# Designing a nanobody against a transposase zinc-binding protein

Our target is the transposase zinc-binding domain-containing protein from Actinobacteria bacterium 13_2_20CM_2_71_6.

Target sequence: MTGGFSGDTAAVNPIAEIFDFAGQVTGQPPTRVEIQLAVRAVCVHAAESWQHGMFCANCHVRFPCRLHRWGCRVLAAAGWSEETVAAVCADFRRTGCPPWELPPTESGTA

Starting nanobody, numbered sequentially along the chain: QVQLVESGGGLVQPGRSLRLSCAASGYTVSSYFNAWYRQAPGKQRELVASIFRSGNTTYADSVKGRFTISRDNGKNTVYLQMNSLKPEDTAVYYCNVGLFGYWGQGTQVTVSS

Co-folded model of the target and the binder:
């Protein structure tokens, strides 16, 4: 129950904890598919402000939802900062362009 | 077929500059997220700089103010201008597109006196 240090006091930023932990990550790097899914997860399950708190835009539970947190963990393991994740989400919100799109995978094109 | 070819690395003295180039083929650089990563021996690959479809950029704190990512859509090339180089910048630098999707083979940058 050391949850007090996890910042219920502001619902401040459980996301920051994920990125603070990233320097201790071990194991294999995320796959390309995992990174794509992670970016989609963080962008679709973004925070929305309501007068009674922050909620997930997709799930409507309190932010951050499980998928947002999972996406942040994957991106942190891929070497992304919290700032970069926020910037990608903000760019998606502003432009409507899905950042999880990749160049076509193909064979035979020089 | 997406290909990324990095160039411009080398051995330089601290305080000098290098410009890395990433020549892309098989896609249009302005249509996707592009980034530079680096990996020093014994360390995990880290994101150094990124440029979004919108043209906005982000930088790791360790390089902010010294490095600039840019692109030339006419040449389909992404650049990393590295000024005020430090020994800590020594690494293999990789160009990347598509959020960890495609990588080049890397170019070595060594900063040593």
């Amino acid at each position: 129950m050391t949850g007090g240090f996890s910042g219920d006091t502001a619902a401040v930023n459980p996301i920051a904890e994920i990125f603070d932990f990233a320097g201790q990550v071990t194991g294999q790097p995320p796959t390309r598919v995992e990174i794509q899914l992670a970016v989609r997860a963080v962008c679709v399950h973004a925070a929305e402000s309501w007068q009674h708190g922050m909620f997930c835009a997709n799930c409507h539970v309190r932010f951050p939802c499980r998928l947002h947190r999972w996406g942040c963990r994957v991106l942190a393991a891929a070497g992304w900062s919290e700032e970069t994740v926020a910037a990608v989400c903000a760019d998606f919100r502003r432009t409507g362009c899905p950042p999880w799109e990749l160049p076509p995978t193909e064979s035979g094109t020089a | 077929q997406v290909q990324l070819v990095e160039s411009g690395g080398g051995l330089v003295q601290p305080g000098r500059s290098l410009r890395l180039s990433c020549a892309a083929s098989g896609y249009t650089v302005s249509s996707y997220f592009n980034a530079w990563y680096r990996q020093a021996p014994g360390k995990q690959r880290e994101l150094v700089a990124s440029i979004f479809r919108s043209g906005n950029t982000t930088y790791a704190d360790s390089v902010k103010g010294r490095f600039t990512i840019s692109r030339d859509n006419g040449k389909n090339t992404v650049y990393l201008q590295m000024n005020s180089l430090k020994p800590e910048d020594t690494a293999v630098y990789y160009c990347n597109v598509g959020l960890f999707g495609y990588w080049g083979q890397g170019t070595q940058v060594t900063v040593s006196s």

Nothing here is measured at the bench; every structure and every effect on binding is a model's prediction.

## The CDR loops and the surface around the target's Trp80

We begin in the binder's CDR3, with tryptophan in place of Leu99. For this mutant, the interface is predicted to bind worse. The leucine nestles among the target's Val39, Trp80, Pro99 and Trp100, while the mutant has no reliably modelled pose. Perhaps a double ring is too bulky for that hydrophobic pocket. We keep the starting design as our parent sequence, the one each mutant must beat.

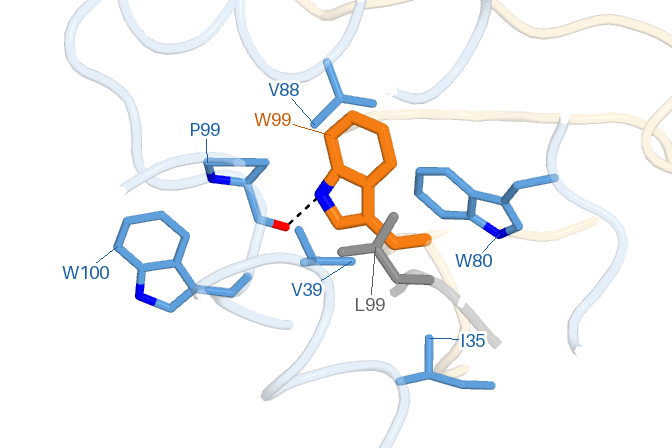
Tryptophan in place of Leu99 beside the target's Val39, Trp80, Pro99 and Trp100, with the old side chain gray, the new one orange and target residues blue. Dashes in these pictures mark polar contacts in a single prediction; the description keeps to bonds found in a majority of the models.

Next, in CDR1, we have lysine in place of Tyr27 and tyrosine in place of Phe33. The predicted effect on affinity is detrimental. In the parent sequence, Tyr27 rests on the target's Pro103, and Phe33 only grazes its Trp80 and Val88. Losing a ring against proline could be costly, but the mutant's pose is too uncertain to blame either mutation.

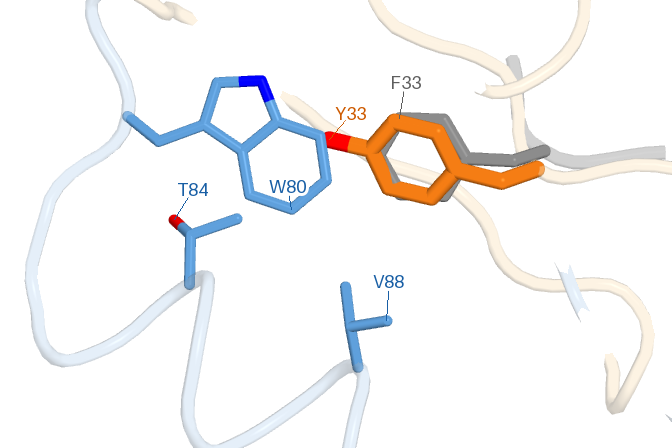
Tyrosine in place of Phe33, with the target's Trp80, Thr84 and Val88.

With asparagine in place of both Thr58 in CDR2 and Gly98 in CDR3, predicted affinity goes down. Thr58 merely brushes the target's Thr84 and Ala87, and Gly98 its Leu102. The mutant cannot be placed with confidence, and those faint contacts don't tell us why. The parent sequence stands.

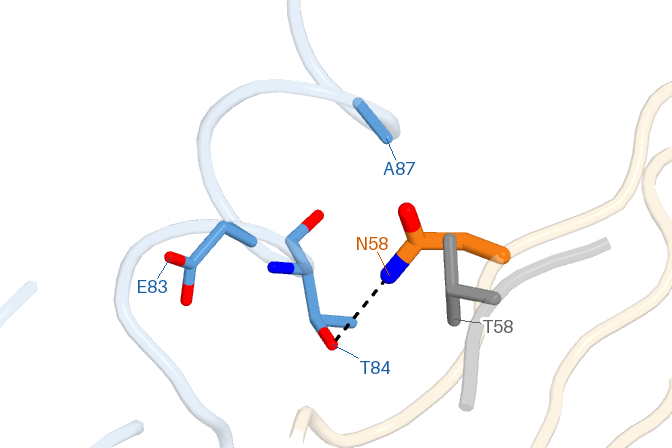
Asparagine in place of Thr58, with the target's Glu83, Thr84 and Ala87.

Now suppose the binder acquires isoleucine in place of Arg53 and tyrosine in place of Phe100. The complex is predicted to be far more stable. Isoleucine lies against the target's Cys97 as arginine did, but brings no positive charge near its Arg94. Tyrosine keeps phenylalanine's contact with the target's Ile35, reaches Arg32 and hydrogen-bonds to Trp80. New hydrogen bonds also join the binder's Ser54 backbone to the target's Asp91, and the binder's Thr58 to the target's Thr84. We can't divide the credit, and both mutations enter the parent sequence.

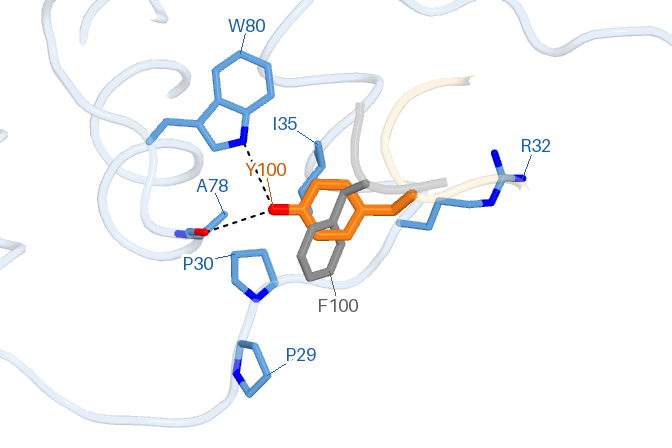
Tyrosine in place of Phe100, with the target's Arg32, Ile35 and Trp80.

## The target's Asp91 helix and proline-rich loop

Take three mutations together: lysine in place of Ser31, threonine in place of Ser54 and asparagine in place of Gly98. Predicted target engagement improves on the parent sequence. Neither residue at position 31 makes lasting contact. Thr54 preserves both hydrogen bonds to the target's Asp91 and, with its extra methyl group, also packs against Arg94. Where glycine hardly touched anything, Asn98 meets the target's Pro99 and hydrogen-bonds to the backbone of Glu101. Either gain could matter, and all three mutations go forward.

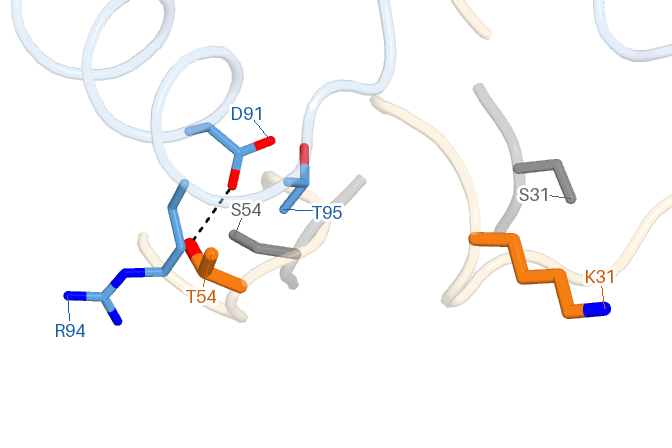
Threonine in place of Ser54 and lysine in place of Ser31, with the target's Asp91, Arg94 and Thr95.

For the mutant with serine in place of Gly101, the interface is predicted to bind no differently. Serine turns a glancing contact with the target's Arg32 into a hydrogen bond, which may be worth little more than the bonds to water it replaces. We keep the glycine.

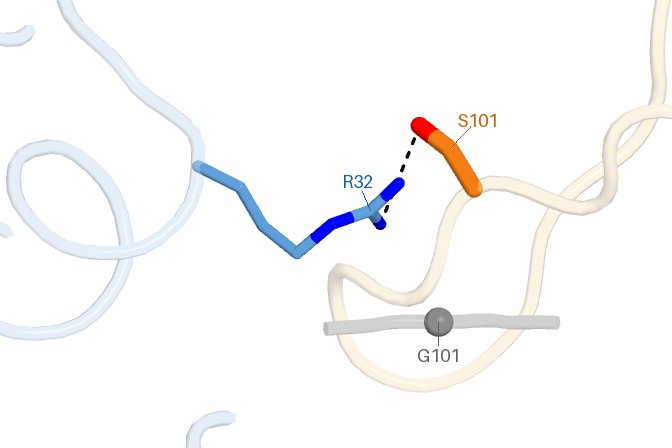
Serine in place of Gly101 beside the target's Arg32, with the old binder laid onto the new pose.

Pair serine in place of Gly101 with proline in place of Asn98, and the expected effect on affinity is strongly detrimental. Serine alone was neutral, so suspicion falls on proline, which stiffens the loop and cannot donate a hydrogen bond. Position 98 loses its hold on the target's Pro99 and Glu101 backbone, and only skims Ile35 and Trp80. Ser101 still touches the target's Arg32, but without the hydrogen bond.

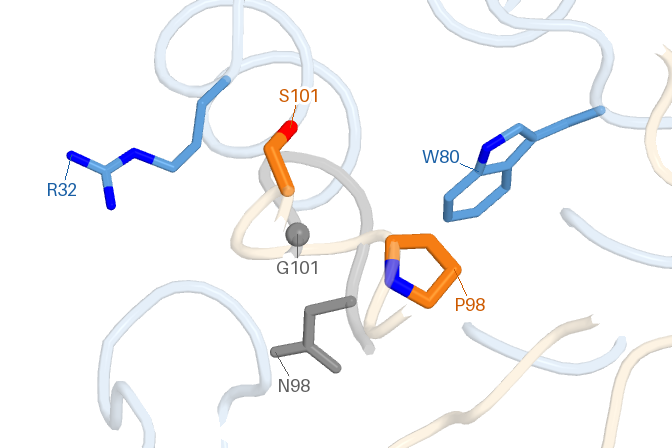
Proline in place of Asn98 and serine in place of Gly101 near the target's Arg32 and Trp80, with the old binder laid onto the new pose.

## CDR3 and its neighbors

With valine in place of Phe33 and glutamine in place of Tyr100, predicted affinity holds steady. Valine gives up phenylalanine's contact with the target's Pro99. In this parent sequence, Tyr100 hydrogen-bonds to the target's Gln36 and touches Glu101 and Leu102; glutamine rests on Arg32 and Leu102. Either neither ring is essential or the two effects cancel. We adopt neither mutation.

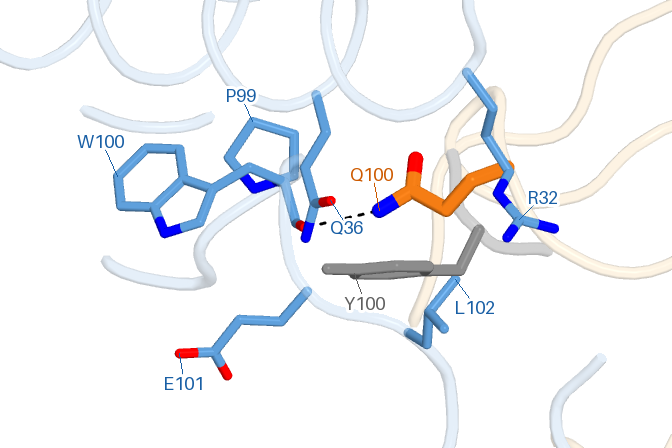
Glutamine in place of Tyr100, with the target's Arg32, Gln36, Glu101 and Leu102.

Assuming the binder acquires phenylalanine in place of Leu99 and alanine in place of Gly101, the modelled complex is less stable. Phenylalanine keeps the target's Trp80 and Pro99 and reaches Val88, but loses Gln36, Val39, Trp100 and a backbone hydrogen bond to Pro99. Alanine, like glycine, scarcely meets the target. The ring is the likelier cause, though this pair doesn't isolate it.

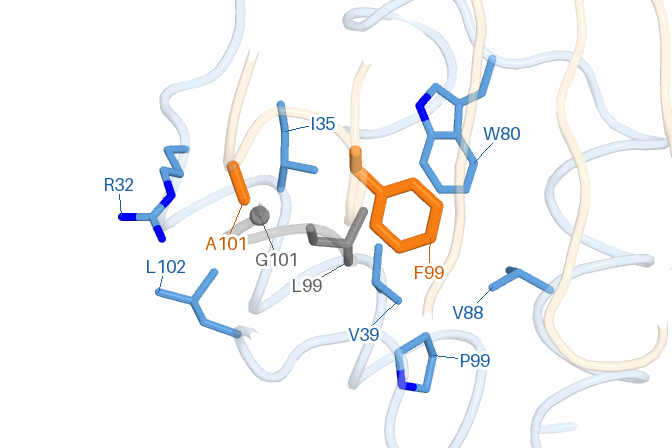
Phenylalanine in place of Leu99 and alanine in place of Gly101, with the target's Arg32, Val39, Trp80, Val88 and Pro99.

## CDR2 and CDR3 along the edges of the site

Here is asparagine in place of Thr58, on its own. Predicted target engagement is greatly reduced relative to the parent sequence. Both residues touch and hydrogen-bond to the target's Thr84, but only threonine also packs against Glu83. The binder's Ile53 loses its backbone hydrogen bond to the target's Asp91 as well. Threonine's branched shape may help seat CDR2 along this helix, so Thr58 stays.

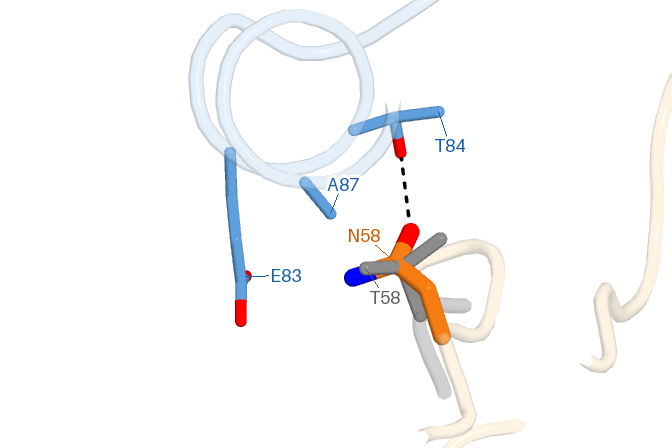
Asparagine in place of Thr58, beside the target's Glu83, Thr84 and Ala87.

For the mutant with asparagine in place of Tyr100, the interface is predicted to bind better. The smaller side chain gives up the target's Gln36 and Glu101, keeping only Leu102, and the binder's Tyr102 loses its own contact with that leucine. These losses don't explain the gain. Asn100 joins the parent sequence.

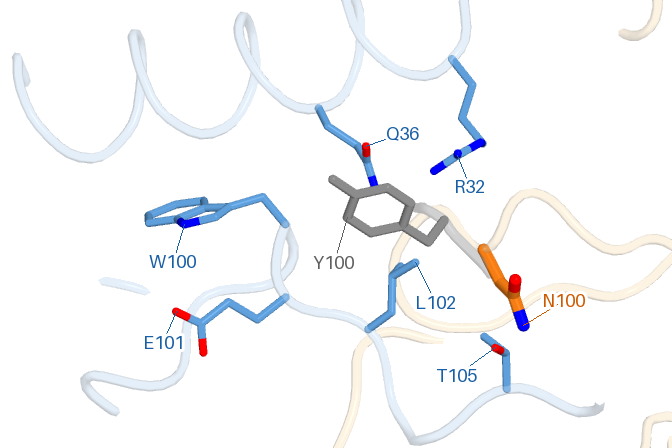
Asparagine in place of Tyr100, with the target's Gln36, Glu101 and Leu102.

Now we combine serine in place of Thr54 with asparagine in place of Thr58. The predicted effect on affinity is strongly detrimental. In the parent sequence, these threonines grip the target's helix, Thr54 at Asp91 and Arg94, and Thr58 at Glu83 and Thr84. The mutant yields no dependable pose. Since Asn58 was very costly alone, we learn little about the serine.

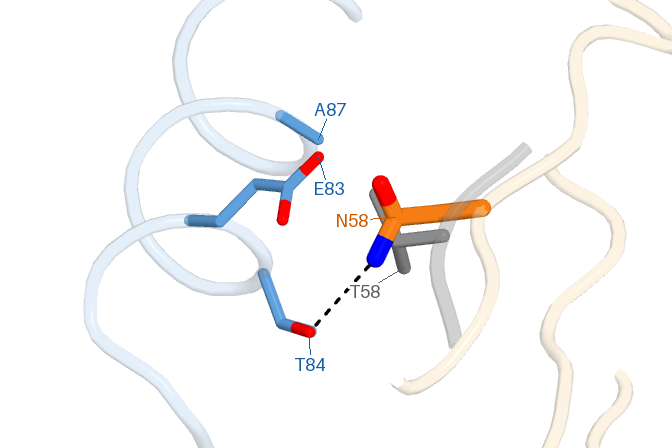
Asparagine in place of Thr58, shown against the target's Glu83, Thr84 and Ala87.

## The loops facing the target's Pro98 to Pro104

With histidine in place of Tyr102, predicted affinity stays about level. Neither ring makes persistent contact with the target, which probably explains the indifference. The parent sequence keeps its tyrosine.

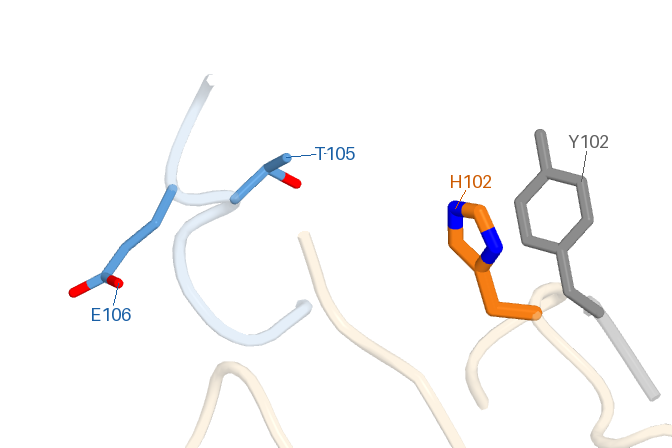
Histidine in place of Tyr102, with the target's Thr105 and Glu106.

Suppose the binder acquires lysine in place of Ile53, tryptophan in place of Val97 and lysine in place of Asn98. The complex is expected to be far less stable. In the parent sequence, Ile53 lies on the target's Thr95 and Cys97, and Val97 on its Pro103, while Asn98 hydrogen-bonds to its backbone at Pro98 and Glu101. Added bulk or charge could disturb any of these sites, and without a trustworthy pose we can't say which.

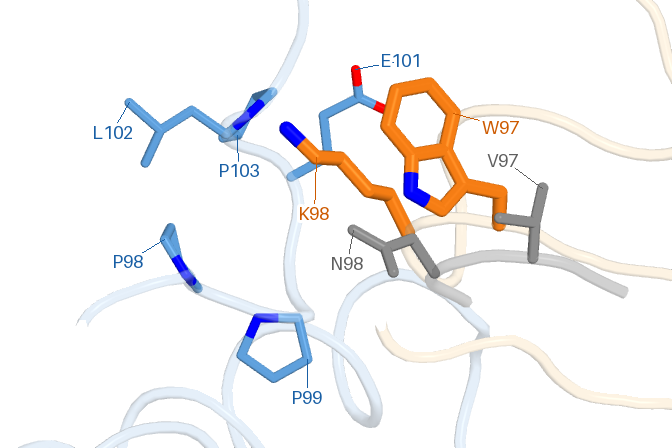
Lysine in place of Asn98 and tryptophan in place of Val97, with the target's Pro98, Pro99, Glu101 and Pro103.

Consider phenylalanine in place of Tyr32, leucine in place of Phe52 and tyrosine in place of Leu99. Predicted target engagement falls far below that of the parent sequence. Phe32 still meets the target's Pro103, and Leu52 still covers its Ala87, Val88 and Asp91. Tyr99, however, trades the target's Gln36, Val39 and Trp100 for Val88, just as phenylalanine did. That repetition points to position 99, without clearing the other mutations.

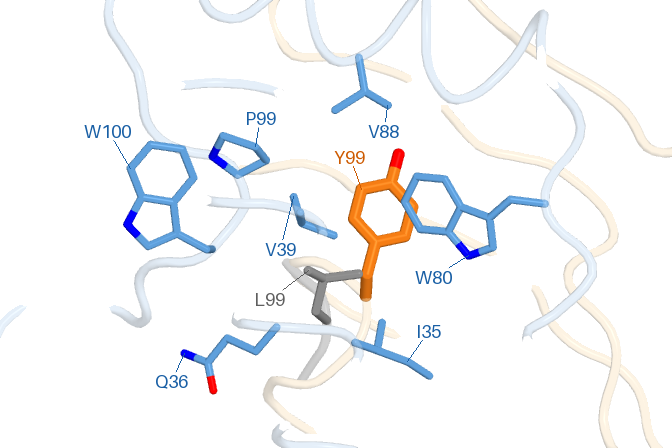
Tyrosine in place of Leu99, with the target's Gln36, Val39, Trp80, Val88 and Trp100.

For the mutant with glycine in place of Tyr32, the interface is predicted to bind about as well as before. The ring's packing against the target's Pro103 all but vanishes. Neighbors may compensate, since the binder's Asn98, Lys31 and Tyr102 now reach the target's Pro103, Pro104 and Leu102, respectively. We retain Tyr32.

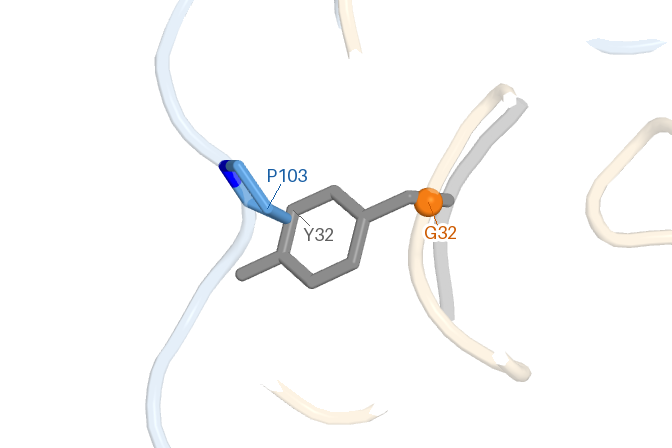
Glycine in place of Tyr32, with the target's Pro103.

## The whole interface

Our best design carries Lys31, Ile53, Thr54, Asn98 and Asn100. It is predicted to bind far better than the starting nanobody, with a confidently modelled interface.

Its sequence is: QVQLVESGGGLVQPGRSLRLSCAASGYTVSKYFNAWYRQAPGKQRELVASIFITGNTTYADSVKGRFTISRDNGKNTVYLQMNSLKPEDTAVYYCNVNLNGYWGQGTQVTVSS

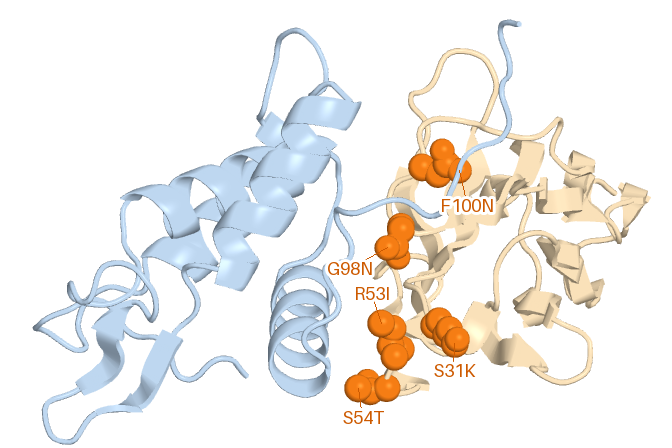
The whole final complex, with the target pale blue, the binder pale orange and the side chains that differ from the start as orange spheres.

So what does this target want? In the pocket formed by its Val39, Trp80, Pro99 and Trp100, the predictions favor leucine at binder position 99. Every mutant with an aromatic ring there fares worse, though only tryptophan is tried alone.

Along the target's helix from Glu83 to Thr95, they favor a closely fitting CDR2. The binder's Phe52 covers the target's Ala87 and Val88, hydrophobic Ile53 meets Thr95 and Cys97, and Thr54 hydrogen-bonds to Asp91. The case for Ile53 and Thr54 rests on combined mutations. Threonine at 58 has more direct support, and asparagine there is one to avoid. In the framework, the binder's Lys64 adds a salt bridge to the target's Glu83.

Against the target's proline-rich loop, the predictions favor a hydrogen-bond donor that fits the exposed backbone, such as the binder's Asn98, and argue against proline there. At position 100, small, polar asparagine is preferred to tyrosine. The binder's Val2, Tyr27 and Val97 surround the target's Pro103 with nonpolar surface, and mutants that include lysine at 27 or tryptophan at 97 fare poorly. Binder positions 32, 101 and 102 appear more forgiving: each accepts a mutation with little predicted change in binding.